Designing a nanobody against an Enterococcus immunoglobulin-like domain

The starting design is a nanobody that rests all three of its binding loops, CDR1 to CDR3, against an immunoglobulin-like domain-containing protein from Enterococcus. The structures, and every verdict on whether a mutation helps or harms binding, come from computation rather than measurement.

Target sequence: MYNGVESVVTEKEYTAIIEAKILTVDEYVPGTSTWVTGTYQGTLVEKVGLYINGEHIYSVPIDQADPPNFKYYRKGLLATDVVKVYIADKDDKELDQADVPIKQE

Starting nanobody: QVQLVESGGGLVQAGDSLRLSCAASGRTDDIVYMGWFRQAPGKERERVASIYIPEGSTDYADSVKGRFTISRDNAKRTLYLQMNTLKPEDTAVYYCAADDQYRGMYWGQGTQVTVSS

Folding the sequences together gives this model.
Amino acid sequence: MYNGVESVVTEKEYTAIIEAKILTVDEYVPGTSTWVTGTYQGTLVEKVGLYINGEHIYSVPIDQADPPNFKYYRKGLLATDVVKVYIADKDDKELDQADVPIKQE
Amino acid sequence: QVQLVESGGGLVQAGDSLRLSCAASGRTDDIVYMGWFRQAPGKERERVASIYIPEGSTDYADSVKGRFTISRDNAKRTLYLQMNTLKPEDTAVYYCAADDQYRGMYWGQGTQVTVSS
Repeated sequence: MYNGVESVVTEKEYTAIIEAKILTVDEYVPGTSTWVTGTYQGTLVEKVGLYINGEHIYSVPIDQADPPNFKYYRKGLLATDVVKVYIADKDDKELDQADVPIKQE
Repeated sequence: QVQLVESGGGLVQAGDSLRLSCAASGRTDDIVYMGWFRQAPGKERERVASIYIPEGSTDYADSVKGRFTISRDNAKRTLYLQMNTLKPEDTAVYYCAADDQYRGMYWGQGTQVTVSS
């Protein structure tokens, strides 16, 4: 761990080259959950969205004050739905996607 | 169901302002996303501005940043788009859209905005 000046520059440079990736996706519980949540990495990541049964759903901004967390408000997903979460840059270019685990009855 | 009705379009000159309104009716309590989209002749429909209601966050297309402002009046269930410094390339049919998270996106029928040079 360097002094504050060197550490800050190193972290900014490192985060500027960090590849975008979804790291975790929390289990969604039908009837209980209202958010699709998880964690990500990547300095270009600014938005999160869903695919529901193959349909691409609009992206929403990720809270930049709460890295590395993402959340997407969606209640009413069913155990029979096939859901993926994706992360995107400021221009809505998709950078990564992952399955959303949905609790089975 | 959710019904959306746009108003406020018209013919204006470059540099003018317009304010679009979108009145939402029906089962509006579950709406979590509202937005303005536009489609010019021969082009695909594009997002102009949107509000993600759970977090109150807004998002704008680069082409309208600093000129357009999206806002919502919760009490009247109305979405607005304030369009300042209009340009001929803003000419399009403007659509209001909403998502109630269960049935997908609802769309209005659109309102024409024409900006002459």

Residues are numbered sequentially along each chain, without an antibody numbering scheme. The binder's Tyr33, Asp99 and Met105 gather around target Tyr58, while its Val32, Tyr52 and Pro54 meet target Tyr73. Binder Asp30, Glu55, Asp59 and Asp99 form salt bridges with target Lys75, Lys71, Lys47 and Arg74, respectively. Each round mutates the working design, the best so far, and is compared with it. Mutated residues always belong to the binder.

1. What does aspartate in place of Tyr52, in CDR2, do? It is predicted to be neutral. Tyrosine touches target Val60 and Tyr73 and hydrogen-bonds to the Tyr73 backbone, whereas aspartate keeps only the Val60 contact. Elsewhere, binder Asp59 reaches target Pro61 and binder Asp62 pairs with target Lys90, perhaps offsetting the loss. The working design is unchanged.

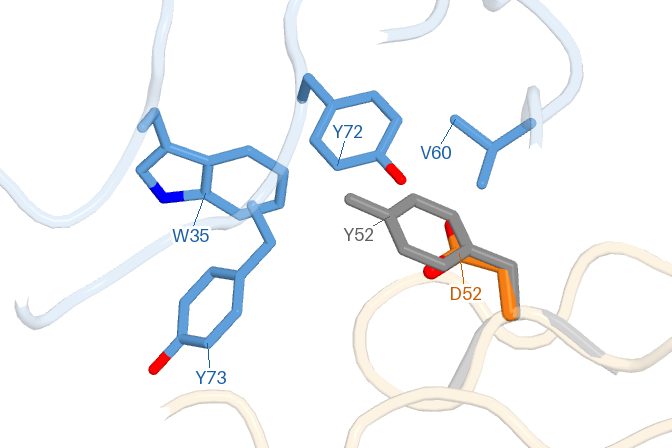
Aspartate in place of Tyr52 near target Val60 and Tyr73, with the old side chain gray, the new one orange and target residues blue. The close-ups each come from a single predicted structure, whose polar contacts are dashed; only those that persist from model to model count as bonds in the text.

2. How does glutamate in place of Tyr33, in CDR1, fare? It is predicted to impair binding and is dropped. The original ring lies against target Tyr58, and the variant cannot be placed reliably on the target. A charged carboxylate is probably a poor substitute for an aromatic partner.

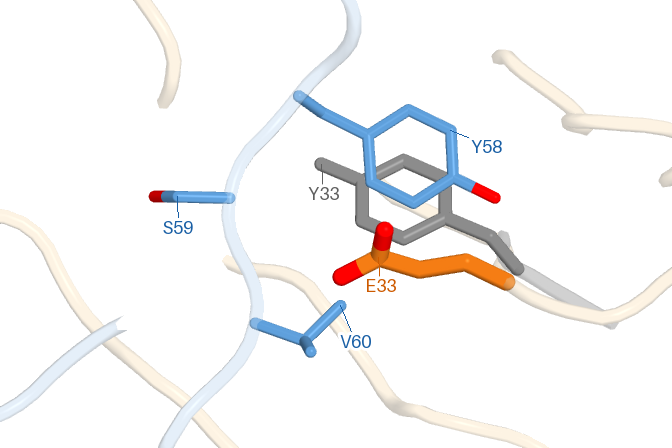
Glutamate in place of Tyr33, laid onto the earlier pose, near target Tyr58, Ser59 and Val60.

3. What about lysine in place of Tyr33? Predicted affinity decreases sharply, so tyrosine stays. Again the binding arrangement is uncertain. With both charges disfavored, the likely inference is that target Tyr58 prefers an uncharged, ring-shaped neighbor here.

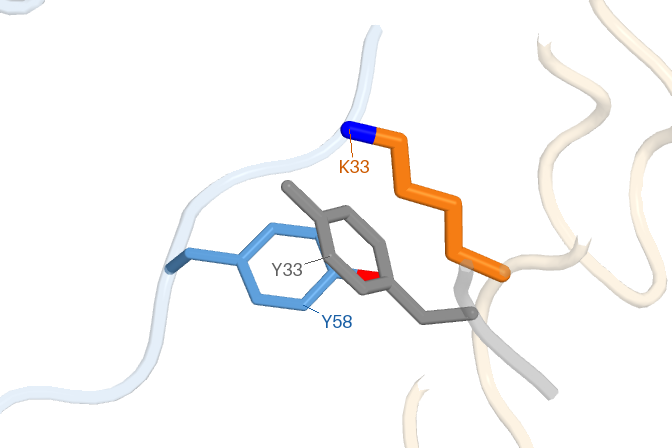
Lysine in place of Tyr33 beside target Tyr58.

4. What follows from asparagine in place of Tyr52 together with tryptophan in place of Met105, in CDR3? The pair is predicted to be deleterious and is discarded. The old residues touch target Val60 and Tyr73, and target Tyr58, respectively; the new ones have no dependable position. Tryptophan may crowd a space that suits flexible methionine, but this round cannot separate the two mutations.

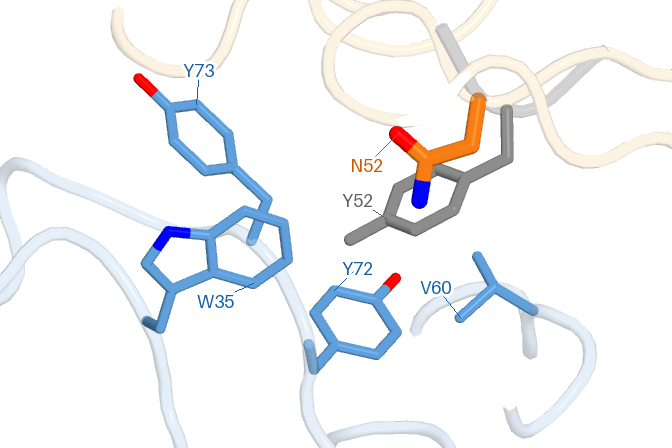
Asparagine in place of Tyr52, with target Trp35, Val60 and Tyr73.

5. How does the design respond to leucine in place of Tyr33, leucine in place of Pro54 in CDR2, and glutamate in place of Gln101 in CDR3? It is predicted to bind worse, and none is kept. Tyr33 meets target Tyr58, Pro54 meets target Trp35 and Tyr73, and Gln101 hydrogen-bonds with target Arg74 and Lys75. With all three patches altered and no trustworthy model of the complex, the blame cannot be assigned.

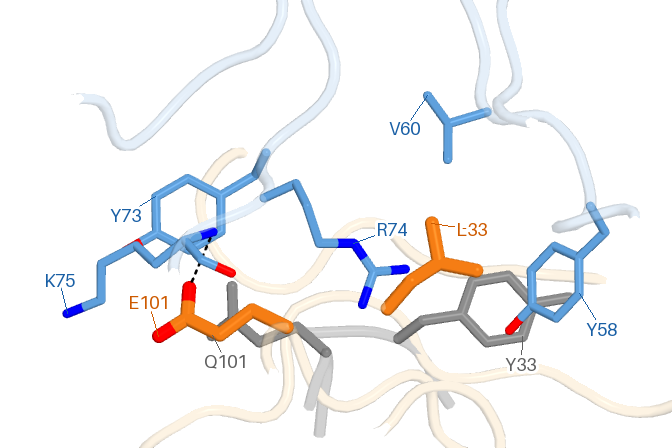
Glutamate in place of Gln101 and leucine in place of Tyr33, with target Tyr58, Tyr73, Arg74 and Lys75.

6. What comes of isoleucine in place of Val32, in CDR1, with glutamine in place of Glu55 and phenylalanine in place of Ser57, both in CDR2? The modelled interface improves, and this becomes the working design. Isoleucine keeps the contact with target Tyr73. Glutamine gives up the salt bridge to target Lys71 but lies against that residue and Trp35. Where serine only grazes target Pro61, phenylalanine covers Pro61 and Asp63. Binder Asp62 also gains a salt bridge to target Lys90, while binder Tyr102 loses touch with target Gly76. Broader packing plausibly explains the gain, though no single mutation can claim it.

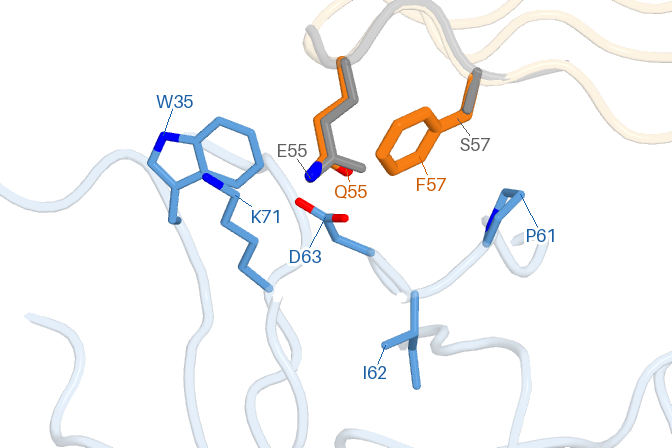
Glutamine in place of Glu55 and phenylalanine in place of Ser57, with target Trp35, Pro61, Asp63 and Lys71.

7. What happens with lysine in place of Tyr33, tryptophan in place of Tyr52 and lysine in place of Asp59, in CDR2? Predicted affinity decreases steeply, and the set is dropped. The variant has no convincing placement. Lys33 was already strongly disfavored alone, and Lys59 would put a positive charge where aspartate pairs with target Lys47. The effect of tryptophan cannot be distinguished.

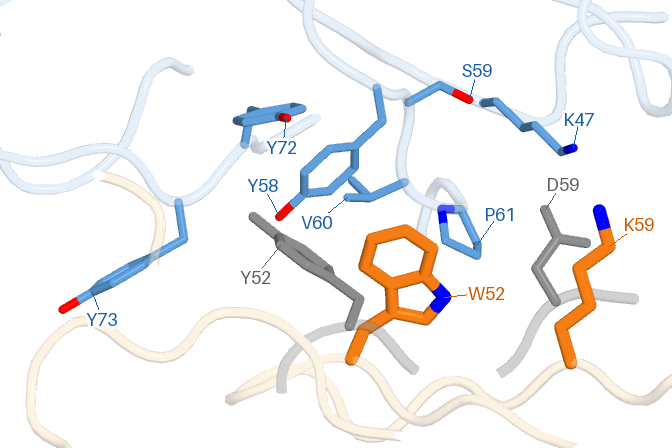
Tryptophan in place of Tyr52 and lysine in place of Asp59, with target Lys47, Val60, Pro61 and Tyr73.

8. What does asparagine in place of Tyr52 do by itself? It is predicted to improve binding and joins the working design. Asparagine keeps the contact with target Val60 but loses the hydrogen bond to the target Tyr73 backbone, so the contacts do not explain the gain. The result casts suspicion on Trp105 in round 4, although the surrounding residues have changed since then.

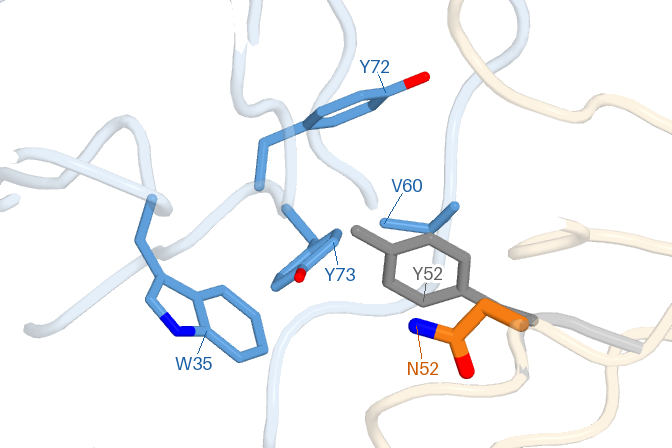
Asparagine in place of Tyr52, with target Trp35, Val60 and Tyr73.

9. How do aspartate in place of Gly56, in CDR2, and glutamate in place of Gln101 fare? They are predicted to be strongly deleterious and are discarded. Neither residue at position 56 makes a lasting target contact. Glu101 stays against target Tyr73, hydrogen-bonding to it and, backbone to backbone, to Lys75, but loses glutamine's packing with Arg74 and Lys75. The binder shifts, separating its Asn52, Pro54 and Phe57 from target Val60, Trp35 and Asp63, respectively. Either mutation could be responsible, since replacing glycine can strain a loop even without touching the target.

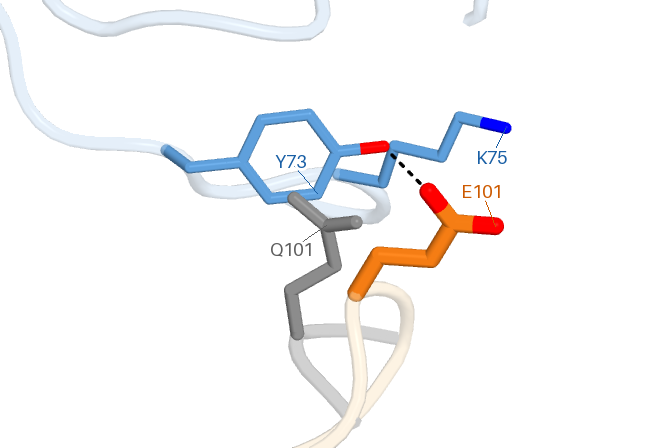
Glutamate in place of Gln101 near target Tyr73 and Lys75, with the old binder laid onto the new pose.

10. What results from glycine in place of Asp30, in CDR1, and glutamate in place of Asp99, in CDR3? The design is predicted to bind much worse, so both aspartates stay. By now Asp30 has no persistent target partner, whereas Asp99 touches and hydrogen-bonds to target Tyr58 and forms a salt bridge with Arg74. The variant's placement is uncertain, but position 99 has more to lose.

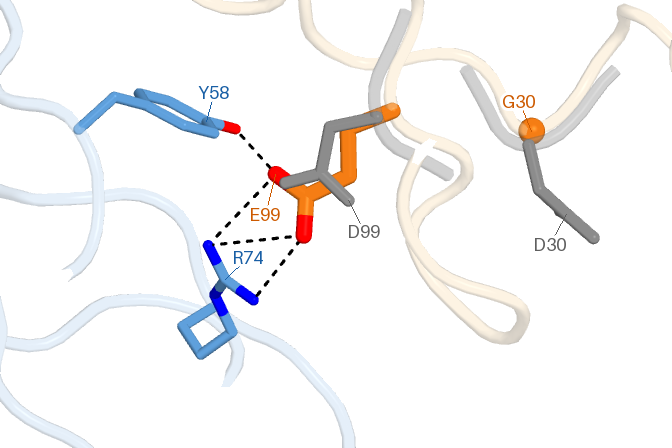
Glutamate in place of Asp99 and glycine in place of Asp30, with target Tyr58 and Arg74.

11. What about arginine in place of Ile32, phenylalanine in place of Pro54 and valine in place of Phe57? The modelled interface deteriorates greatly, and all three are dropped. The old residues provide nonpolar contacts with target Tyr73, Trp35, Pro61 and Asp63, and no reliable arrangement emerges without them. Added charge, lost proline rigidity or reduced coverage could each contribute.

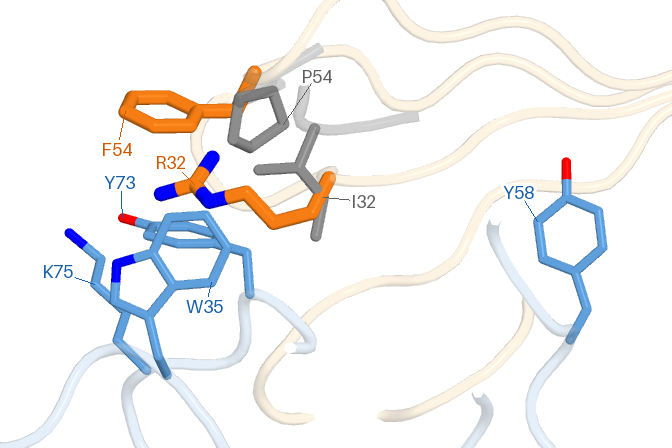
Arginine in place of Ile32 and phenylalanine in place of Pro54, with target Trp35, Tyr73 and Lys75.

12. What does glutamate in place of Asp99 do alone? It is predicted to impair binding severely and is not kept. The charge is the same, yet the complex can no longer be modelled with confidence. One extra methylene probably puts the carboxylate out of register with target Tyr58 and Arg74. This mutation would suffice to explain round 10.

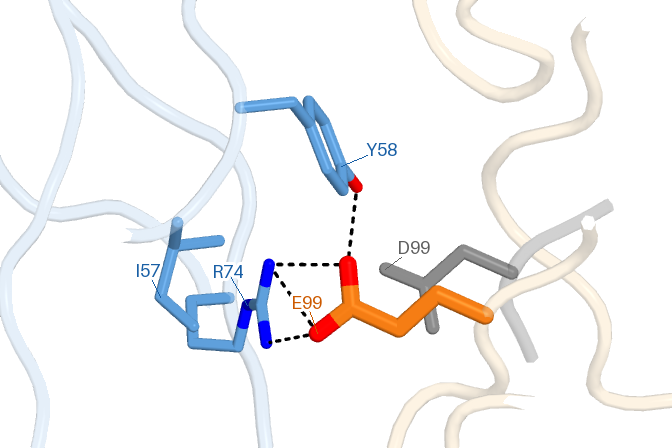
Glutamate in place of Asp99, with target Ile57, Tyr58 and Arg74.

13. How does valine in place of Tyr102, in CDR3, fare? Predicted affinity is essentially unchanged, and the working design keeps tyrosine. The ring leans on target Lys75, while valine finds no regular partner, suggesting that this contact contributes little.

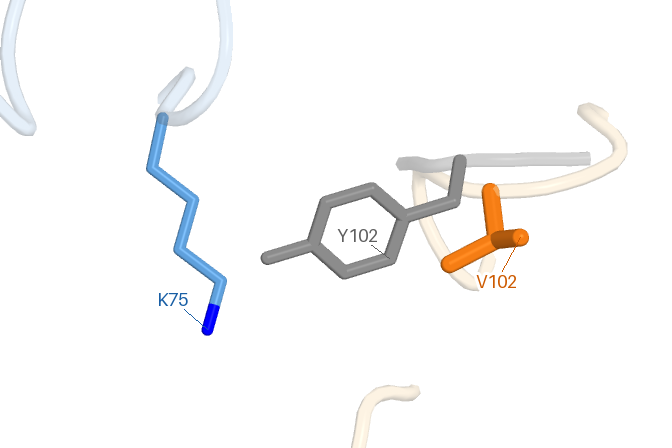
Valine in place of Tyr102 beside target Lys75.

14. What follows from tyrosine in place of Asp59? Predicted affinity decreases markedly, so aspartate stays. Tyrosine touches target Asp92 and removes the like-charge pairing with it, but forfeits the Lys47 salt bridge and the Pro61 contact. The binder moves, pulling its Asn52 off target Val60 and its Pro54 off target Trp35 and Tyr73. The small acid appears to anchor CDR2 despite the nearby repulsion.

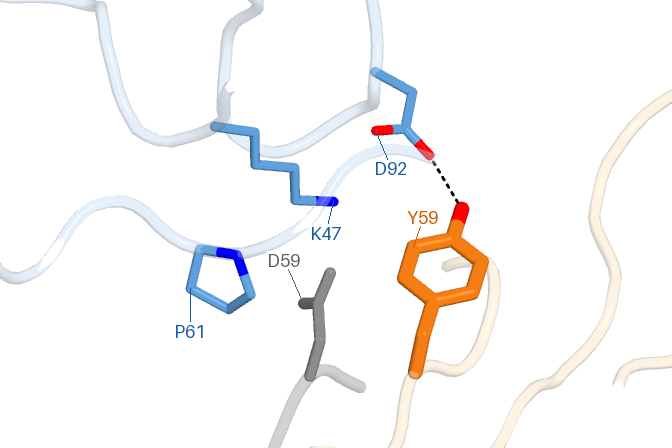
Tyrosine in place of Asp59, with target Lys47, Pro61 and Asp92.

15. What comes of phenylalanine in place of Tyr33 with glutamate in place of Tyr102? The pair is predicted to be beneficial, and both enter the working design. Phenylalanine keeps a ring against target Tyr58, shedding only the hydroxyl. Glutamate gives up the target Lys75 contact and forms no stable replacement. A less polar ring, or extra negative charge near a basic target loop, might help, but the contacts do not settle which.

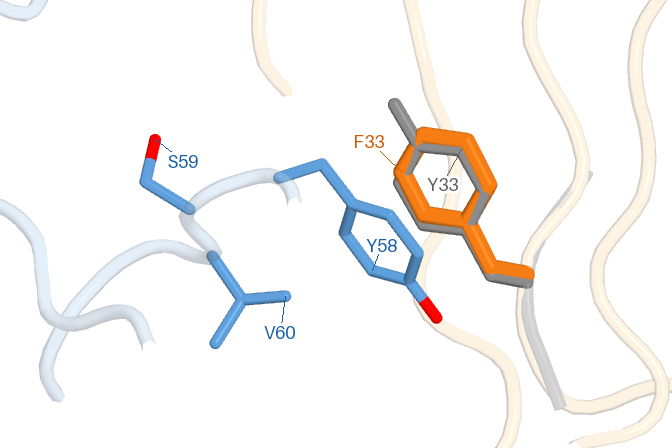
Phenylalanine in place of Tyr33, with target Tyr58, Ser59 and Val60.

16. What happens with methionine in place of Ile32, methionine in place of Asn52 and phenylalanine in place of Met105? The design is predicted to bind far worse, and the mutations are discarded. The old residues touch target Tyr73, Val60 and Tyr58, respectively, and the variant cannot be positioned with any certainty. As in round 4, an aromatic residue at position 105 accompanies a loss, but it is never tested alone.

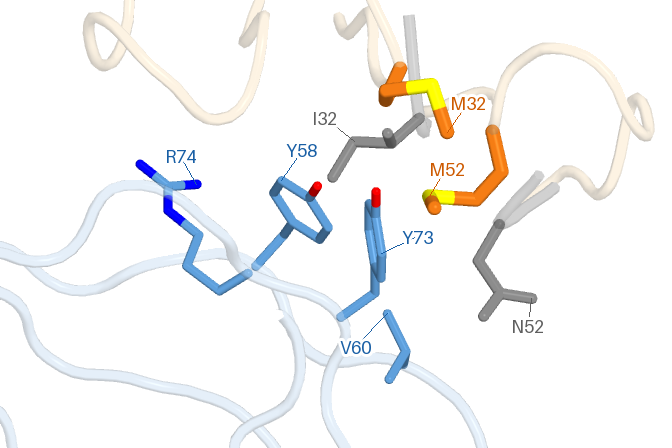
Methionine in place of both Ile32 and Asn52, with target Tyr58, Val60, Tyr73 and Arg74.

The best design overall comes from round 15. It carries Ile32, Phe33, Asn52, Gln55, Phe57 and Glu102, has a confidently modelled interface, and is predicted to bind far better than the starting nanobody.

Final nanobody: QVQLVESGGGLVQAGDSLRLSCAASGRTDDIIFMGWFRQAPGKERERVASINIPQGFTDYADSVKGRFTISRDNAKRTLYLQMNTLKPEDTAVYYCAADDQERGMYWGQGTQVTVSS

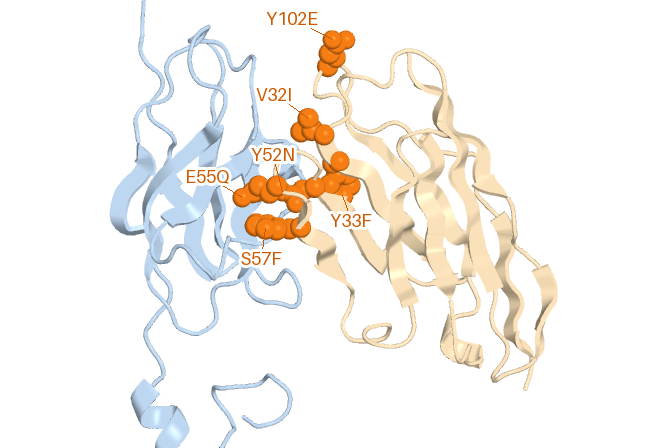
The whole final complex, with the target pale blue, the binder pale orange and side chains that differ from the start as orange spheres.

For this target, the predictions favor close packing around its exposed aromatic residues, held in place by short acidic side chains. Target Tyr58 is best served by an aromatic ring at binder position 33, with Met105 alongside and Asp99 bridging to target Arg74. Target Tyr73 and Trp35 are covered by binder Ile32, Pro54, Gln55 and Gln101, the last also hydrogen-bonding to the target Lys75 backbone. Along target Val60 to Asp63, the favored combination is a small asparagine at 52, phenylalanine at 57 and Asp59 paired with target Lys47. Binder framework residues Arg47 and Asp62 add salt bridges to target Asp92 and Lys90, though neither was varied, and position 102 tolerates losing its ring.

The predictions argue most clearly against a charge at 33, a longer acid at 99 and tyrosine at 59. Aromatic residues at 105, replacements for Pro54, aspartate at 56 and glutamate at 101 also merit caution, although they were disfavored only in combination with other mutations.